# Side-chain edits in a minibinder against acylphosphatase

The target is an acylphosphatase from Pasteurellaceae: MKVKKFAVYGRVQGVGFRYFTWKEACKIGLTGWVKNLSDGSVLVIAKGSEEQLTQLYQWLQRGSPSAEVKQVIMEDYPDNESFHDFSVRRT

The starting design is a 66-residue helical minibinder: ENEKERIIRFARREVKRLYKELPSSEPKRNLLRMKEDFINDPNITYKSVRIGLSDFDKEDVKNYLR

This is the structural model for those sequences.
Amino acid sequence: MKVKKFAVYGRVQGVGFRYFTWKEACKIGLTGWVKNLSDGSVLVIAKGSEEQLTQLYQWLQRGSPSAEVKQVIMEDYPDNESFHDFSVRRT
Amino acid sequence: ENEKERIIRFARREVKRLYKELPSSEPKRNLLRMKEDFINDPNITYKSVRIGLSDFDKEDVKNYLR
């Protein structure tokens, strides 16, 4: 089990991105959360196996149907937080 | 009426309300695409509908269109 941070850049807010990310993460079996950042990007924190995290990384390259994803930066994230589900957080 | 039918009726009502409030065609189109995803999802819940609709509240849509 690993925890990764995904910073998603592009036209990614106001296009259902948090909803579709939440749906996909639940389908994969990941825990963590997604939120919109004030700079217009979307931040995802997810915990799972390397295979599960790779699946999410690949999905994020396309994102929601109306999104225009320009870049996804995936980084290791400290495993200091307990996750019991995947949630959507507010700004 | 079963639980899924109630949730679908709720989703259709809320989408109709938000559609009227959106300022232009692009966010309206995005909302309708999300509605189609709700009603075709066999695992629809009130939570999933509320999460989806939050992306289309007035404050987020204003920033998108600026």

The site centers on a target loop, Gln13 to Gly16, and the following helix, which presents aromatic Tyr19, Phe20 and Trp22 alongside positively charged Arg18 and Lys23. Target Arg11, Asn36, Ser66, Val88 and Arg90 lie nearby. All structures and binding changes here come from computational prediction, not measurement. Each variant edits the binder, starting from the best design so far, and is compared with that design.

## 1. Lys4 to Arg and Arg66 to Gln

Neither Lys4, in the binder's first helix, nor Arg66, at its tail, has a steady contact with the target. The variant is predicted to bind better, and both edits are kept. The new residues make no lasting contact either, and binder Arg33 stops resting against target Pro65. The contacts do not explain the gain.

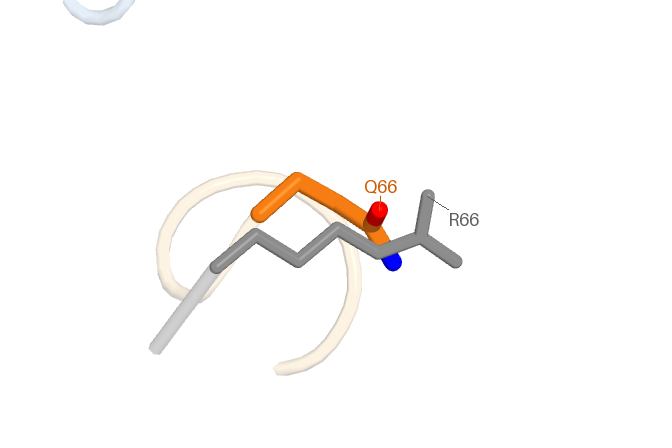
Arg66 to Gln, with the old side chain gray and the new one orange; target residues, blue in close-ups, are too distant to appear here. Only one of the repeated predictions is pictured each time, with dashes for its possible hydrogen bonds; a bond that most other predictions lack is treated as absent in the text.

## 2. Phe38 to Ser and Asp60 to Ser

Phe38, in helix 2, lies against target Tyr19, while Asp60, in helix 4, forms salt bridges with target Arg18 and Arg90. The pair is computed to be unfavorable and is dropped. Ser38 hydrogen-bonds to Tyr19, but Ser60 finds no steady partner. Lost aromatic packing, lost charge pairing or both may be responsible.

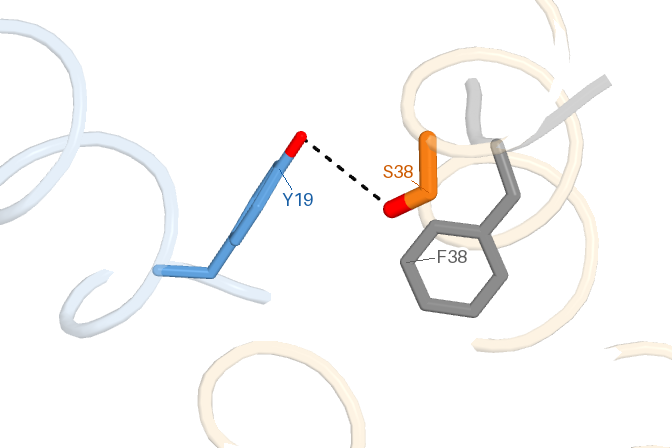
Phe38 to Ser, beside target Tyr19.

## 3. Asn30 to Thr and Gly52 to Ile

Asn30, in helix 2, grazes target Gly14, Val15 and Ser66, and Gly52, in helix 3, just reaches target Tyr19. This variant is predicted to bind far worse and is set aside. It cannot be placed reliably on the target, so its contacts are unknown. Isoleucine may crowd a space that suits glycine, though the threonine could also be responsible.

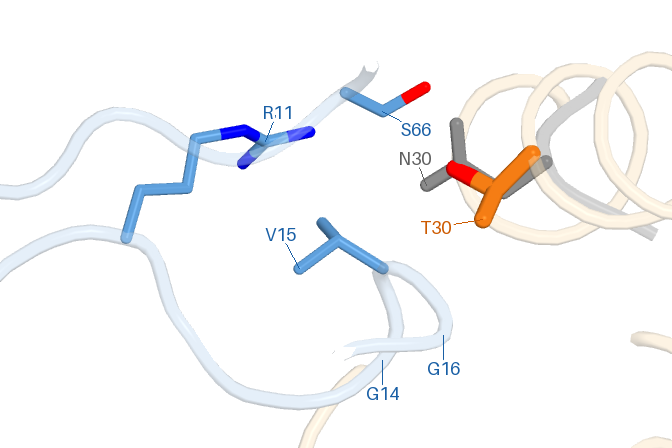
Asn30 to Thr, with target Arg11, Gly14 to Gly16, and Ser66.

## 4. Asp55 to Leu

From a binder loop, Asp55 hydrogen-bonds to the backbone of target Gly16 and Phe17, touches Gly14 and pairs with Arg18. The edit is computed to be strongly unfavorable, so aspartate stays. Leu55 lies against target Tyr19 instead, while binder Asp37 and Ile51 lose their packing on that ring, and Ile51 also loses target Val88. The target loop probably needs a hydrogen-bond acceptor with negative charge, and leucine offers neither feature.

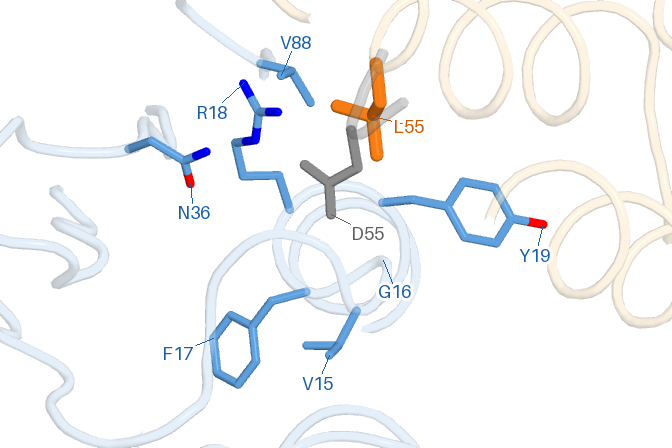
Asp55 to Leu, with target Val15 to Tyr19, Asn36 and Val88.

## 5. Asp37 to Leu and Asp60 to His

Asp37, in helix 2, sits against target Tyr19 and Phe20, hydrogen-bonds to Tyr19 and pairs with Lys23. Asp60 bridges target Arg18 and Arg90. Predicted binding is far worse, and neither edit is kept. Leu37 retains only Phe20, while His60 hydrogen-bonds to target Arg18 and Asn36. Losing the salt bridges plausibly outweighs the hydrogen bonds that binder Asp55 gains, but the cost cannot be assigned to either edit.

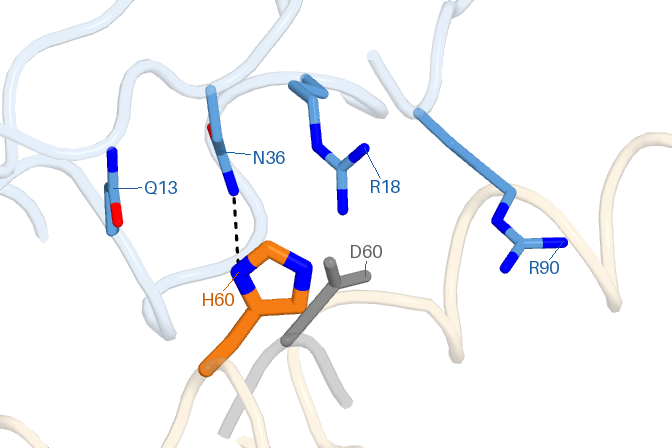
Asp60 to His, with target Gln13, Arg18, Asn36 and Arg90.

## 6. Glu26 to Lys and Asp41 to Ile

Glu26, in helix 2, forms a salt bridge with target Arg11, and the loop residue Asp41 forms one with target Lys23. The combination is computed to be highly unfavorable and is discarded. Lys26 puts a positive charge near Arg11, and Ile41 rests on target Tyr19. Repulsion and the missing bridges are likely causes, despite new packing between binder Met34 and target Phe20.

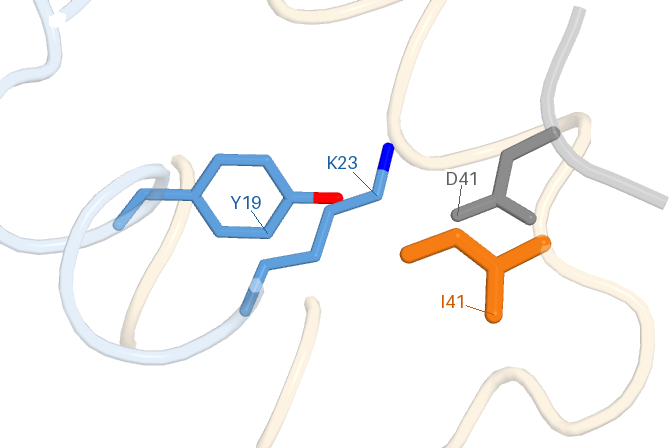
Asp41 to Ile, near target Tyr19 and Lys23.

## 7. Glu5 to Lys and Asp60 to Glu

Glu5, in helix 1, has no steady target partner, whereas Asp60 pairs with target Arg18 and Arg90. The variant is predicted to bind worse and is not retained. Glu60 keeps Arg18 and hydrogen-bonds to target Asn36, but loses Arg90. That loss may matter, as may making the binder less negative against a positively charged site.

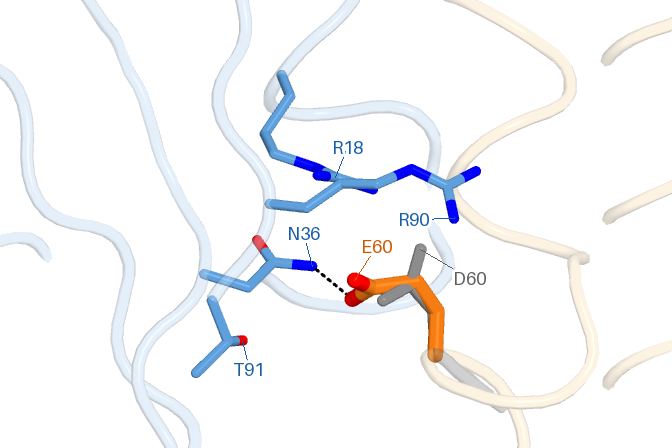
Asp60 to Glu, with target Arg18, Asn36, Arg90 and Thr91.

## 8. Tyr64 to Asn

Tyr64, in helix 4, leans against target Gln13. Predicted binding is about the same, and tyrosine stays. The smaller Asn64 only brushes Gln13, suggesting that the ring's contact contributes little.

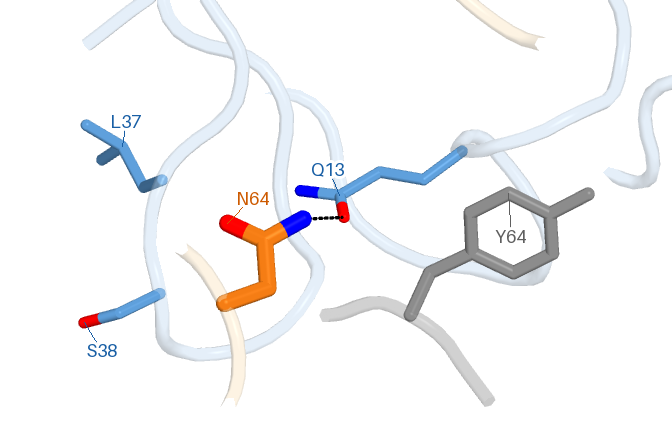
Tyr64 to Asn, near target Gln13, Leu37 and Ser38.

## 9. Asp41 to Val and Phe56 to Gln

Both positions lie in binder loops: Asp41 pairs with target Lys23, and Phe56 lightly touches target Gly14. The edits are computed to be strongly unfavorable and are dropped. No dependable bound arrangement emerges. Both variants lacking Asp41 fare badly, which points to its salt bridge, although each carries a second edit.

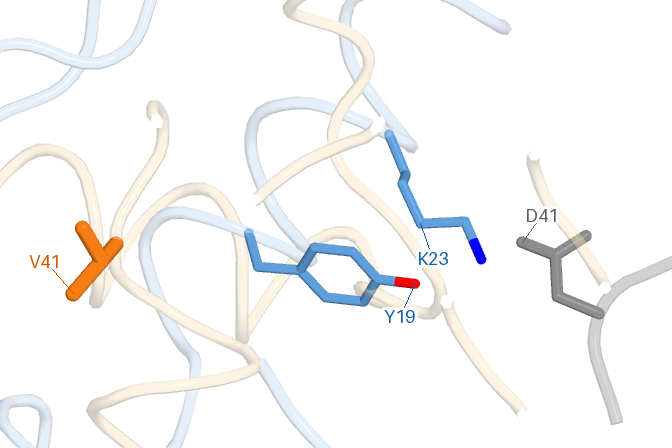
Asp41 to Val, with target Tyr19 and Lys23.

## 10. Pro27 to Leu and Asp37 to Val

In helix 2, Pro27 makes no steady target contact, while Asp37 engages target Tyr19, Phe20 and Lys23. This variant is predicted to bind better and becomes the best design so far. Leu27 reaches target Gly14, and Val37 packs against both aromatic rings without the aspartate's polar bonds. Binder Asp55 adds hydrogen bonds to target Asn36 and the Val15 backbone, and binder Phe56 settles against Gly14. Added packing or a steadier helix without proline could explain the gain.

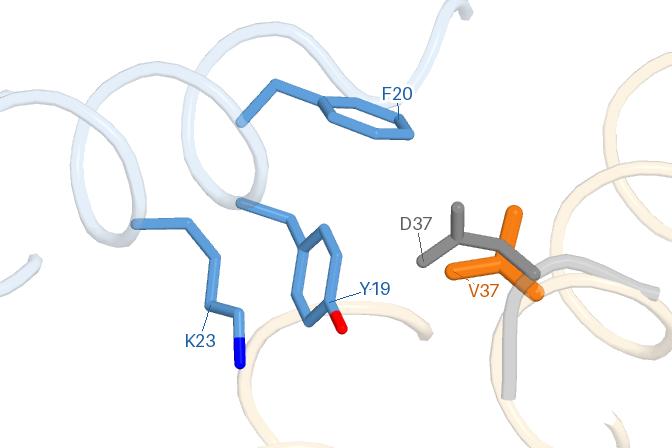
Asp37 to Val, with target Tyr19, Phe20 and Lys23.

## 11. Arg33 to Lys

Arg33, in helix 2, hydrogen-bonds to target Ser66. The edit is computed to be roughly neutral and is not adopted. Lys33 makes only glancing contact with Ser66, so the hydrogen bond appears dispensable.

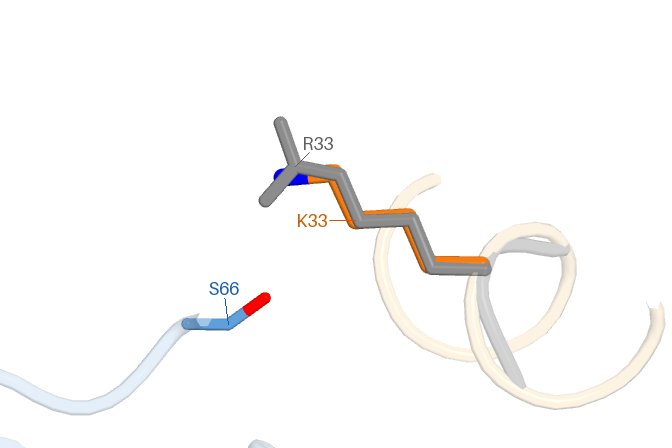
Arg33 to Lys, beside target Ser66.

## 12. Asp55 to Glu and Asp60 to Glu

Asp55 bonds to the target backbone from Gly14 to Phe17, as well as to Arg18 and Asn36. Asp60 pairs with target Arg18 and Arg90. Predicted binding hardly changes, and both aspartates remain. Glu55 loses Gly14 and Val15 but holds the other partners, while Glu60 keeps both salt bridges and adds hydrogen bonds to target Thr91. Preserved charge pairing may explain the tolerance, or a gain at one position may offset a loss at the other.

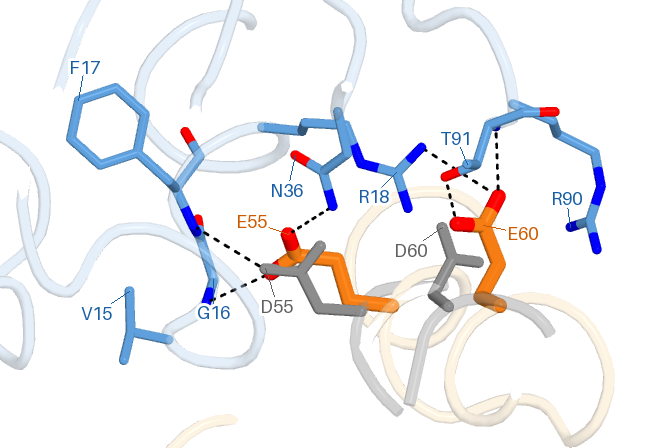
Asp55 to Glu and Asp60 to Glu, with target Val15 to Arg18, Asn36, Arg90 and Thr91.

## 13. Ser54 to Leu

Ser54, in helix 3, hydrogen-bonds to target Arg18. The edit is computed to be favorable and is carried forward. Leu54 packs against target Val88 and Arg90. Elsewhere, binder Asn30 gains a hydrogen bond to target Ser66, while Asp55 loses its bond to target Asn36 and Phe56 its packing on target Gly14. Covering the valine and the nonpolar stem of the arginine is probably worth more than the contacts given up.

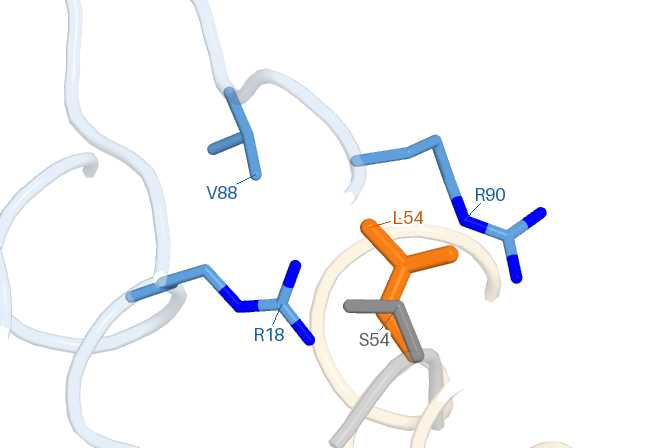
Ser54 to Leu, with target Arg18, Val88 and Arg90.

## 14. Glu26 to Leu

Glu26 forms a salt bridge with target Arg11. The variant is predicted to bind about equally well, and glutamate is retained. Leu26 scarcely reaches Arg11, so the bridge seems to add little. The large loss in variant 6 therefore more likely reflects charge reversal, removal of Asp41 or both.

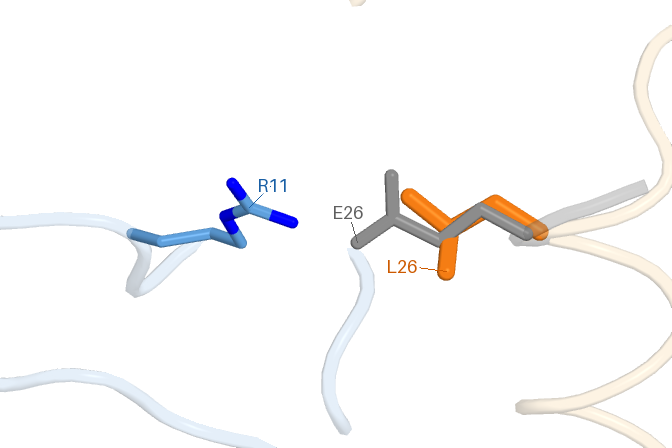
Glu26 to Leu, beside target Arg11.

## 15. Val37 to Ser and Glu59 to Gln

Val37 lies against target Tyr19 and Phe20, and Glu59, in helix 4, skims target Arg90. Together the edits are computed to be neutral, and neither is kept. Ser37 retains Phe20, binder Met34 now also meets that ring, and binder Arg33 bonds to the backbone of target Pro65. These additions may compensate for the smaller side chain.

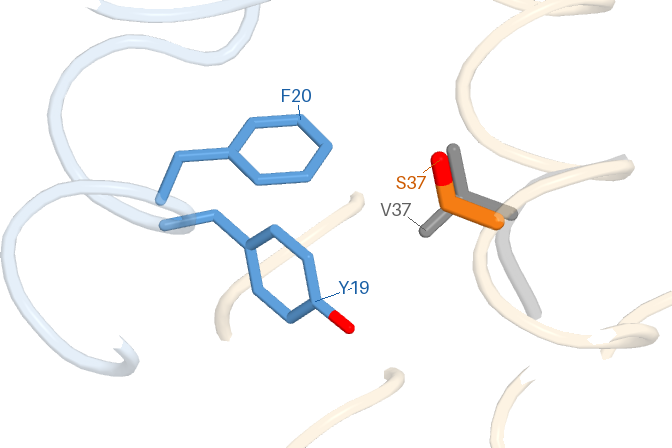
Val37 to Ser, with target Tyr19 and Phe20.

## 16. Met34 to Ile and Phe38 to Leu

Both of these helix 2 residues rest on target Tyr19. Binding is predicted to be much the same, so the best design so far stands. Ile34 and Leu38 still cover the ring, and binder Phe56 regains target Gly14. Nonpolar contact seems to matter more here than exact shape.

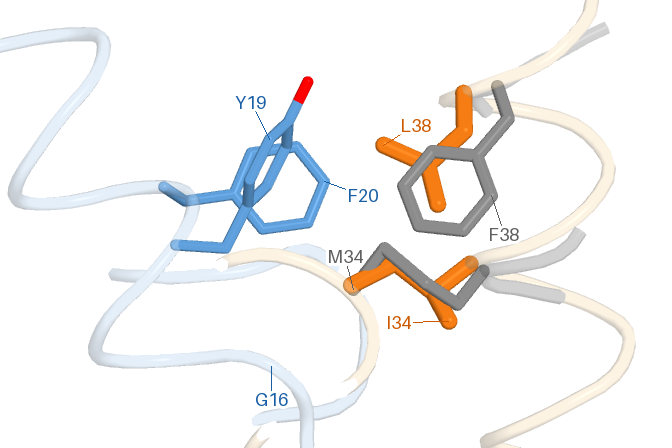
Met34 to Ile and Phe38 to Leu, with target Gly16, Tyr19 and Phe20.

## 17. Ile51 to Leu

Ile51, in helix 3, fits against target Tyr19, Trp22 and Val88. The computed effect is negligible, and isoleucine stays. Leu51 keeps Trp22 and Val88, although both it and binder Val37 lose Tyr19. The remaining hydrophobic packing appears sufficient.

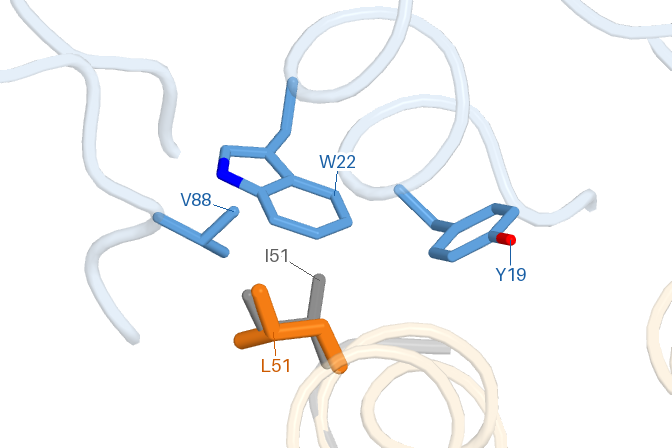
Ile51 to Leu, with target Tyr19, Trp22 and Val88.

## The final design and what the target favors

The best design overall is variant 13, which is predicted to bind far better than the start. It combines Lys4 to Arg, Pro27 to Leu, Asp37 to Val, Ser54 to Leu and Arg66 to Gln, and its interface is modelled with confidence.

Its sequence is: ENERERIIRFARREVKRLYKELPSSELKRNLLRMKEVFINDPNITYKSVRIGLLDFDKEDVKNYLQ

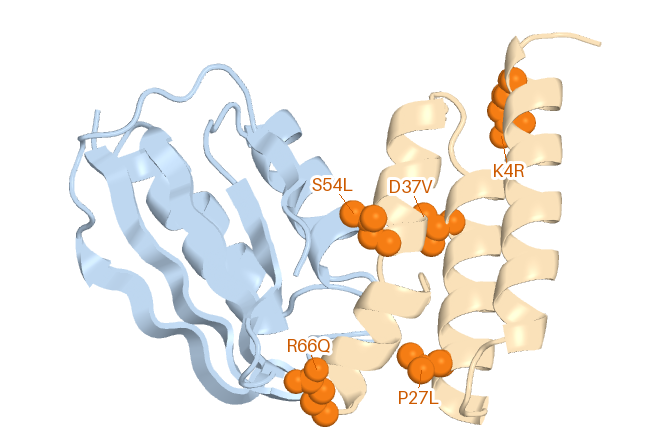
The final complex, with the target pale blue, the binder pale orange and side chains that differ from the start as orange spheres.

The predictions favor an acidic side chain at binder position 55, where it meets the target's loop backbone and Arg18. They also support acids at 60, pairing with both target Arg18 and Arg90, and at 41, facing target Lys23, although that evidence comes from paired edits.

Around these charges, they favor nonpolar side chains at 34, 38 and 51 over the patch formed by target Tyr19, Trp22 and Val88. Leucine at 54, against target Val88 and Arg90, is the one gain traced to a single edit. Binder Leu27 and Val37 are favorable together, though 37 also accepts serine, and the contacts made by 26, 33 and 64 appear less important.

The clearest thing to avoid is replacing the acid at 55 with a hydrophobic residue. With less certainty, the predictions also argue against removing the charge at 41 or 60, placing a positive residue beside target Arg11, and combining threonine at 30 with a bulky residue at 52.